# Mutating a nanobody against a bacterial RNA-binding protein

The target was a bacterial RNA-binding protein, possibly a single domain of it.

Target sequence: MSKRENDSISIEDLMQLFIKENNLTKGMQKIKIEETWSKMMGPGVATHTSAVKLQNKTLLIHLTSSVLREELSYGKEKIIKMMNEEIGEEIITKLMLV

Starting nanobody (both chains numbered sequentially): QVQLVETGGGLVQPGGSLRLSCAASGFTFSKSWMGWARQVPGKGLEWVSYISPDGLALYQDSVKGRFTISRDNAKSTVYLQMNSLKPEDTAVYYCATAPNFLNLRFEPDSWGQGTQVTVSS

Folding the sequences together gives this model.
């Protein structure tokens, strides 16, 4: 499989494949995180959530209710733990409620 | 001792209305989150609505615009006004309490015994 392996997939093609898979993986993570947030927090919290973003293991949640922002701030570590458990991997280490 | 007693259930036709009440005692009601959950036949328990001590109301999507949760802290009572009722709303409705939202959502302190709501022709 020496030369034919190398002819089948060039280094440039392999790099393009990695780029495609990485972008798809990030897109799936965003969707999964948004769905997990909505399911976990229950009725009405999704309605008061205007943005869900993950950057550098920091989950940013934009809330349109100051009451919810205050209430959720008391349990940030519990929220992080529960989100990671539901997602099935430790992708969140910090939660920002804005 | 914490007690939650639901009333106001019954049989109603589709499009009808009912008002549920939950009388509470044995805790500081005015500082507590309250909620309504329901058990639909053949399905598990699902949250319907929550209300904060200061009156912020949260609703599941399927009842938003039709149901209104409210509270009267002077009477230690939480209400659920249910309008435009549908057969899918048939369930036993339970009142619940907790000191904060996360406890109410995941580990409520106490539940009532429930009141049956049946929506049928």
């Amino acid at each position: 499989m020496s030369k034919r392996e190398n002819d089948s997939i060039s280094i440039e093609d392999l790099m393009q494949l990695f780029i495609k898979e990485n972008n798809l993986t990030k897109g799936m993570q965003k969707i999964k995180i948004e769905e997990t947030w909505s399911k976990m927090m229950g009725p009405g919290v999704a309605t008061h959530t205007s943005a869900v973003k993950l950057q550098n293991k920091t989950l940013l949640i934009h809330l349109t209710s100051s009451v919810l922002r205050e209430e959720l701030s008391y349990g940030k570590e519990k929220i992080i733990k529960m989100m990671n458990e539901e997602i099935g991997e430790e992708i969140i280490t910090k939660l920002m409620l804005v | 001792q914490v007690q939650l007693v639901e009333t106001g259930g019954g049989l109603v036709q589709p499009g009808g209305s009912l008002r549920l009440s939950c009388a509470a005692s044995g805790f500081t009601f005015s500082k507590s989150w309250m909620g309504w959950a329901r058990q639909v036949p053949g399905k598990g328990l699902e949250w319907v609505s929550y209300i904060s001590p200061d009156g912020l109301a949260l609703y599941q999507d399927s009842v938003k615009g039709r149901f209104t949760i409210s509270r009267d802290n002077a009477k230690s009572t939480v209400y659920l006004q249910m309008n435009s009722l549908k057969p899918e709303d048939t369930a036993v409705y339970y009142c619940a309490t907790a000191p904060n939202f996360l406890n109410l959502r995941f580990e409520p302190d106490s539940w009532g015994q429930g009141t049956q709501v049946t929506v049928s022709s």

All structures and binding effects here are computed estimates that only experiments could confirm.

## Trial 1: Y50R

Tyr50, in the nanobody's CDR2, rested against the target's Pro43. Changing it to arginine was predicted to weaken binding sharply relative to the starting design, which served as the baseline.

The variant gave no reliable model of the complex. Aromatic rings often sit well on proline, and a flexible, charged side chain was probably a poor substitute for that flat surface.

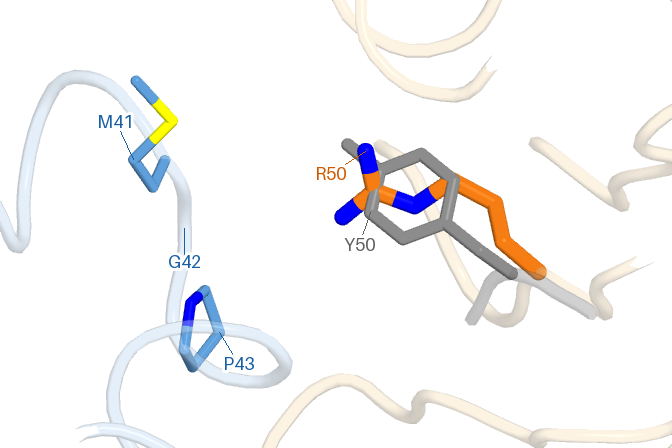
Y50R beside the target's Met41, Gly42 and Pro43, with the old side chain in gray, the new one in orange and target residues in blue. The close-ups each come from a single predicted structure, whose polar contacts are dashed; the text counts only contacts that most of the models share.

## Trial 2: F106I

This mutation put isoleucine in place of CDR3's Phe106, whose ring lay against the target's Met40 and Met82. It ranked far worse than the baseline.

No binding arrangement could be modelled with confidence. Isoleucine is also hydrophobic, so greasiness alone seemed insufficient. Methionines pair well with aromatic rings, and a shorter, branched side chain may have failed to span these two.

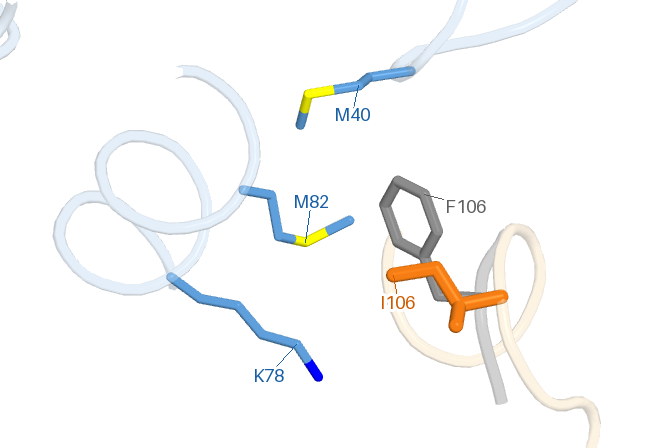
F106I with the target's Met40, Lys78 and Met82.

## Trial 3: L102K

Leu102, also in CDR3, nestled against Leu72, Gly75 and Ile79, along one face of a target helix. With lysine there, predicted binding was much weaker.

The variant's placement on the target was uncertain. Lysine would bring a charge into a nonpolar patch, close to the target's own positive Lys78, which likely made burial costly.

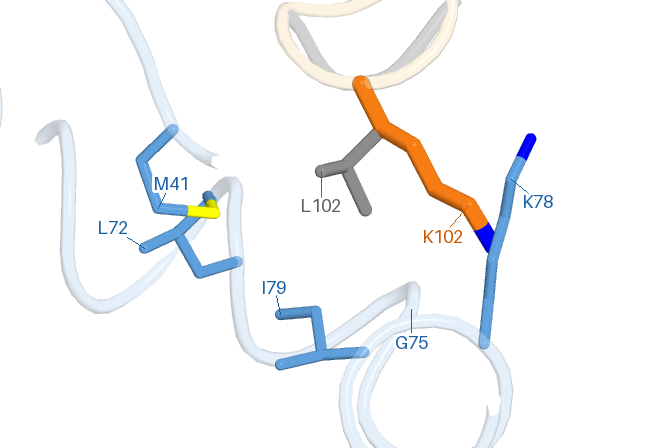
L102K laid onto the earlier design's pose, with the target's Met41, Leu72, Gly75, Lys78 and Ile79.

## Trial 4: F106Y

Here the nanobody's Phe106 gained a hydroxyl on the ring that touched the target's Met40 and Met82. The variant scored about level with the baseline and was not adopted.

Tyr106 kept both methionine contacts and hydrogen-bonded to the backbone of Met40. Meanwhile, the nanobody's Phe101 lost its backbone hydrogen bond to the target's Glu71. The gain and loss may have cancelled, with the retained ring preserving the essential fit.

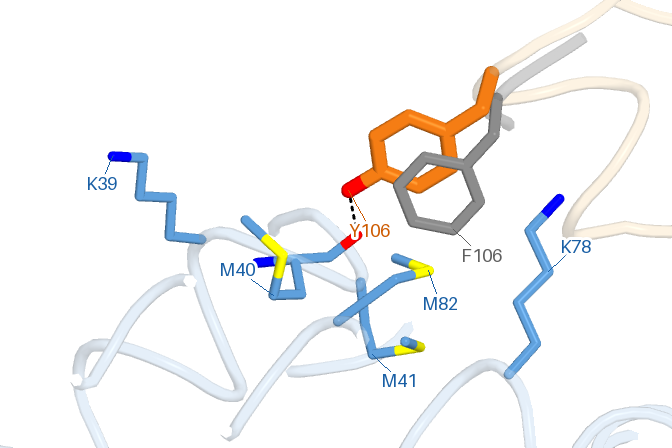
F106Y among the target's Lys39, Met40, Met41, Lys78 and Met82.

## Trial 5: L102V

Valine shortened the nanobody's Leu102, which touched the target's Leu72, Gly75 and Ile79. The mutation was computed to be unfavorable.

Val102 still met Leu72 and Gly75, but touched Lys78 instead of Ile79. Elsewhere, the nanobody's Phe106 picked up the target's Met41, and its Glu107 formed a salt bridge with Lys78. These additions apparently could not make up for a shallower reach into the hydrophobic patch.

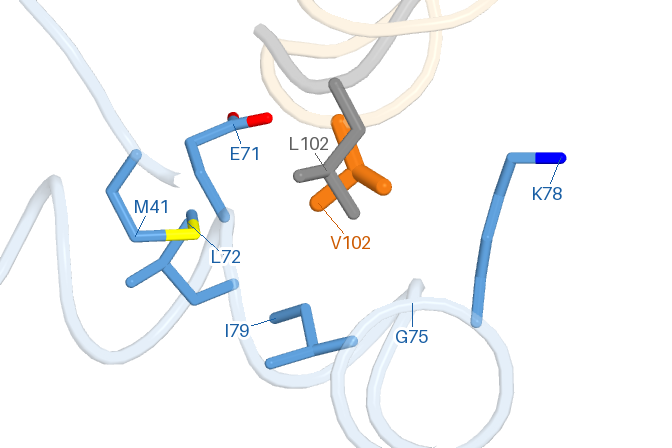
L102V with the target's Met41, Glu71, Leu72, Gly75, Lys78 and Ile79.

## Trial 6: Y59R

Tyr59 in CDR2 made a backbone-to-backbone hydrogen bond with the target's Gly44. Substituting arginine gave a design that scored below the baseline.

The bond survived, as it needed no side-chain atoms. The nanobody's Gln60 came against the target's Pro43, while its Leu56 lost touch with the target's Leu68. Tyrosine may have helped hold CDR2 in position.

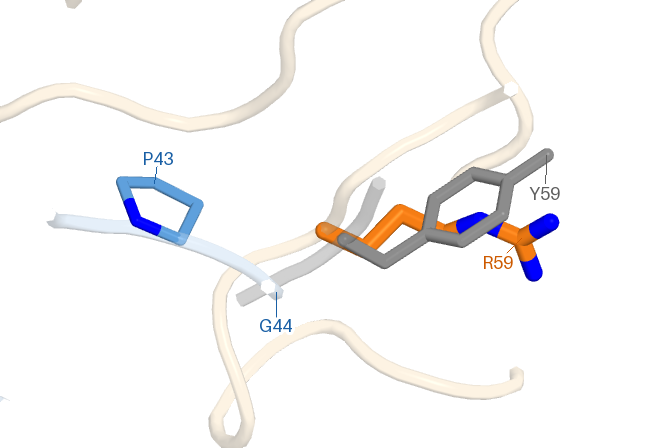
Y59R near the target's Pro43 and Gly44.

## Trial 7: Y59W

The nanobody's Tyr59, linked through its backbone to the target's Gly44, was next changed to tryptophan. This variant ranked worse than the baseline.

It yielded no trustworthy complex, so contacts could not explain the result. Since arginine also fell short, tyrosine's particular size and shape may have suited this part of the nanobody.

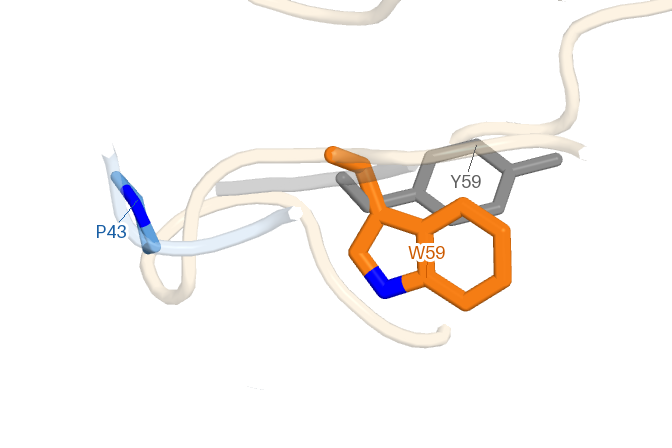
Y59W near the target's Pro43.

## Trial 8: N100R

Asn100 in CDR3 only grazed the target's Glu71. Replacing it with arginine was predicted to strengthen binding greatly, and this design became the baseline.

Arg100 formed a salt bridge with Glu71 and lay against the target's Tyr74. The nanobody's Gln60 also met the target's Pro43, while its Trp33 lost a hydrogen bond to Glu71. Arginine probably succeeded because it had the length to reach the acid, the charge to complement it and a broad surface to offer the tyrosine ring.

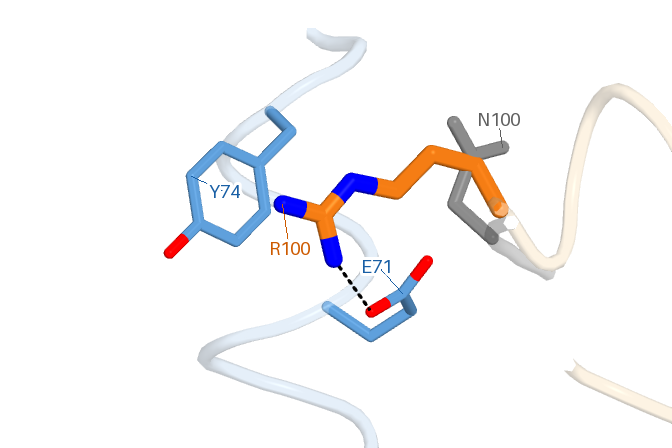
N100R with the target's Glu71 and Tyr74.

## Trial 9: L102R

On the new baseline, arginine replaced the nanobody's Leu102, which sat against the target's Leu72, Gly75 and Ile79. Predicted binding was far weaker.

As with lysine, no dependable docked structure emerged. Arginine had an acidic partner at position 100, but here it would face nonpolar residues and a nearby lysine. Together with valine, these results suggested a need for an uncharged side chain with leucine's reach.

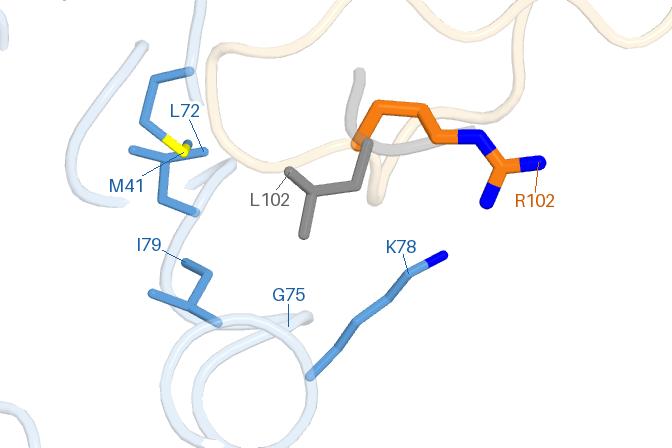
L102R overlaid on the earlier design's pose, with the target's Met41, Leu72, Gly75, Lys78 and Ile79.

## Trial 10: A98S

Ala98, near the start of CDR3, had no consistent contact with the target. The serine variant scored above the baseline and took its place, carrying N100R and A98S forward together.

Ser98 made no lasting target contact either, so the interface did not explain the gain. Its hydroxyl might have helped support the loop from within, but that remained a guess.

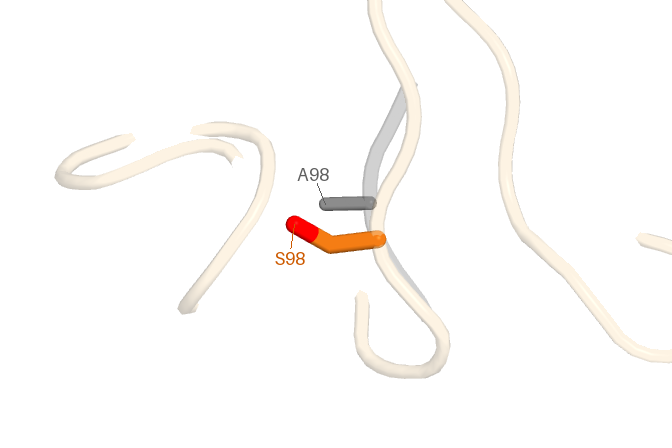
A98S, with no target residue close enough to be drawn.

## Trial 11: W33F

In the current baseline, CDR1's Trp33 both pressed against the target's Glu71 and hydrogen-bonded to it. Exchanging it for phenylalanine was computed to be strongly unfavorable.

The complex could no longer be modelled convincingly. Phenylalanine lacks both the breadth of tryptophan and its ring NH donor. Either could have mattered, although the gain in trial 8 had come despite losing this hydrogen bond.

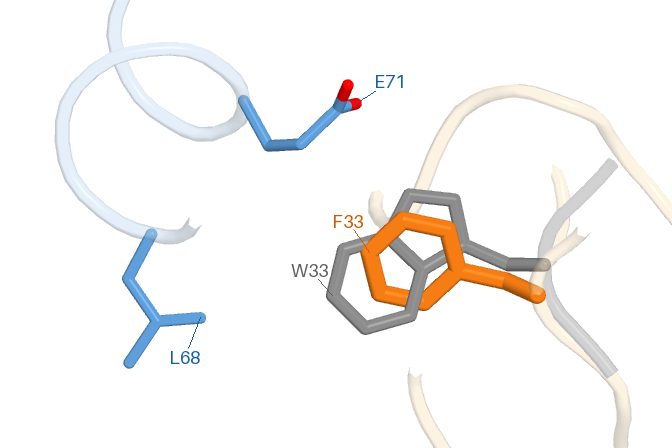
W33F beside the target's Leu68 and Glu71.

## Trial 12: L58M

Leu58 in CDR2 contacted the target's Gly44 and Leu68. With methionine in its place, the design ranked worse.

Met58 kept those contacts and added the target's Val45, but the nanobody's Leu102 lost a contact it had by then made with the target's Met41. The longer, more flexible side chain may have shifted how the nanobody sat, so touching more residues locally need not mean a better overall fit.

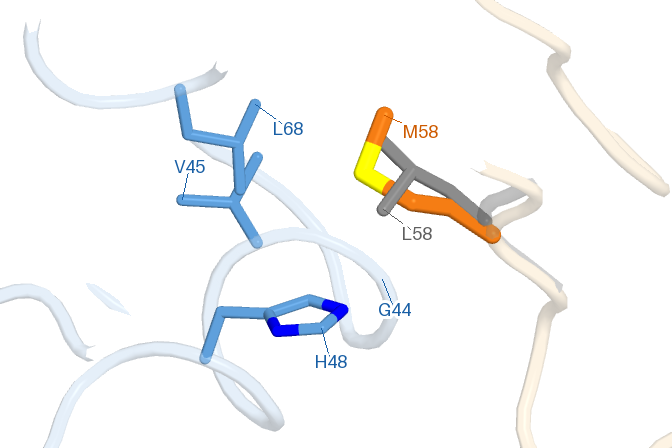
L58M with the target's Gly44, Val45, His48 and Leu68.

## Trial 13: R105N

Arg105 in CDR3 hydrogen-bonded to the backbone of the target's Met40. Its mutation to asparagine scored far below the baseline.

Asn105 also bonded to that backbone, so the contacts left the drop unexplained. Arginine's length or charge may have mattered, since backbone carbonyls near the end of a helix tend to welcome a positive group.

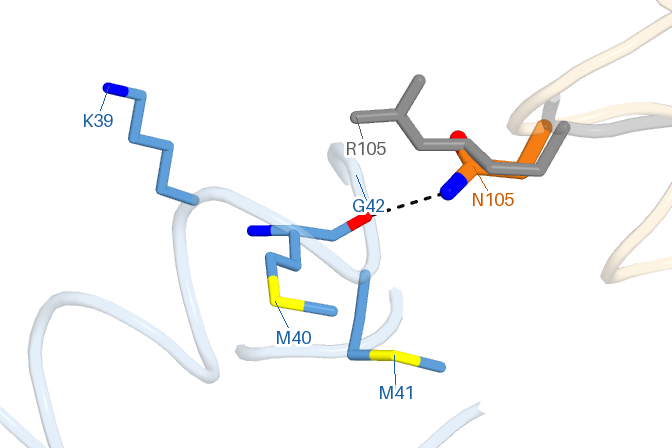
R105N alongside the target's Lys39, Met40, Met41 and Gly42.

## Trial 14: F101N

Phe101 in CDR3 lay against the target's Val45, Glu71 and Leu72, and its backbone hydrogen-bonded to Glu71. Asparagine at this position was predicted to weaken binding severely.

No credible bound structure was obtained. Asparagine could in principle keep the backbone bond, so the likelier cost was losing a large ring that covered hydrophobic residues from two target helices.

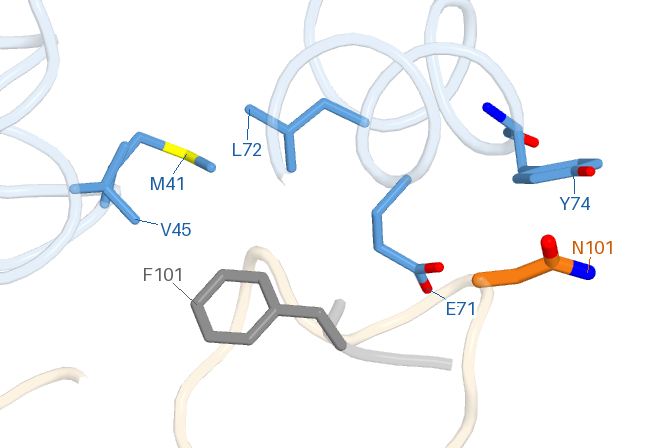
F101N placed on the earlier design's pose, with the target's Met41, Val45, Glu71, Leu72 and Tyr74.

## Trial 15: F106N

The nanobody's Phe106, against the target's Met40 and Met82, was changed to asparagine. The result ranked far worse.

Asn106 touched Met82 but no longer Met40. The nanobody's Asn103 gained a hydrogen bond to the target's Lys78, and its Arg105 leaned on the target's Met41 and bonded to that residue's backbone. Those gains seemingly could not replace the ring: of the substitutes tried here, only aromatic tyrosine matched phenylalanine.

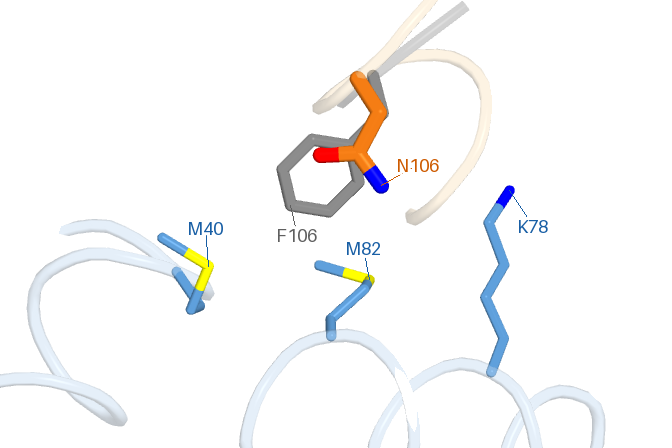
F106N with the target's Met40, Lys78 and Met82.

## Trial 16: L56P

Leu56 in CDR2 covered the target's Val67 and Leu68. Predicted binding was much weaker with proline there.

Pro56 reached only Val67, and contacts shifted widely. The nanobody's Trp33, Phe101 and Arg105 gained contacts with the target's Val67, Leu68 and Met41 backbone, respectively, while its Leu58 left Gly44 and its Leu102 left Met41. Proline's short reach and rigid backbone may have unsettled the fit well beyond CDR2.

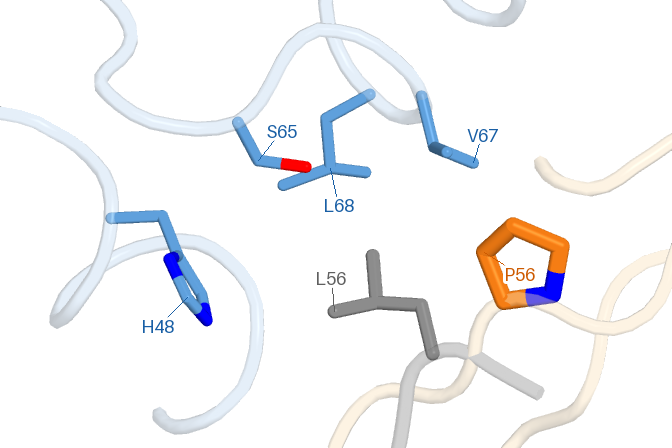
L56P near the target's His48, Ser65, Val67 and Leu68.

## The final design

The best design combined N100R and A98S. It ranked far better than the start, and its interface was predicted with confidence.

Final sequence: QVQLVETGGGLVQPGGSLRLSCAASGFTFSKSWMGWARQVPGKGLEWVSYISPDGLALYQDSVKGRFTISRDNAKSTVYLQMNSLKPEDTAVYYCATSPRFLNLRFEPDSWGQGTQVTVSS

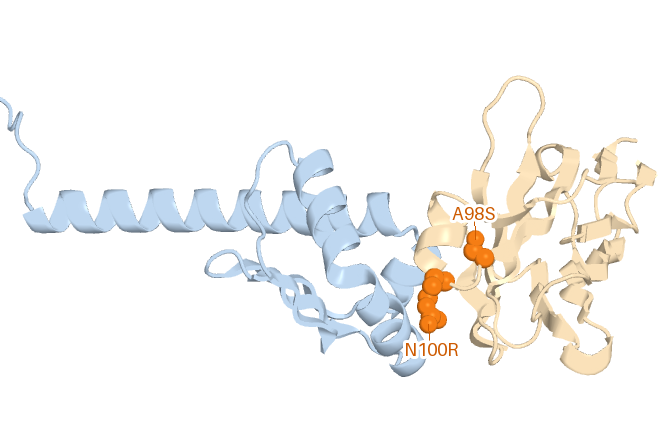
The whole final complex, with the target in pale blue, the nanobody in pale orange and side chains that differ from the start as orange spheres.

## What this target wants from a binder

The predictions favored hydrophobic coverage of the target's helices, largely from CDR3. That meant phenylalanine at nanobody position 101 against Val45 and Leu72, leucine at 102 against Met41, Leu72, Gly75 and Ile79, and phenylalanine or tyrosine at 106 against Met40 and Met82. In CDR2, leucines at 56 and 58 covered the target's Val67, Leu68 and Gly44.

The target's Glu71 was the polar focus, engaged by the nanobody's Arg100, Trp33 and Phe101 backbone. The predictions also preferred Arg105 by the target's Met40 backbone. Ser98, Tyr50 and Tyr59 were favored too, although none was among the final model's interface contacts.

The changes to avoid, by these predictions, were positive charge at nanobody positions 50, 59 or 102, smaller side chains at 33, 101, 102, 105 or 106, proline at 56, methionine at 58 and tryptophan at 59. Added charge paid off where it met an opposite charge, and new contacts elsewhere did not make up for a poorer hydrophobic fit.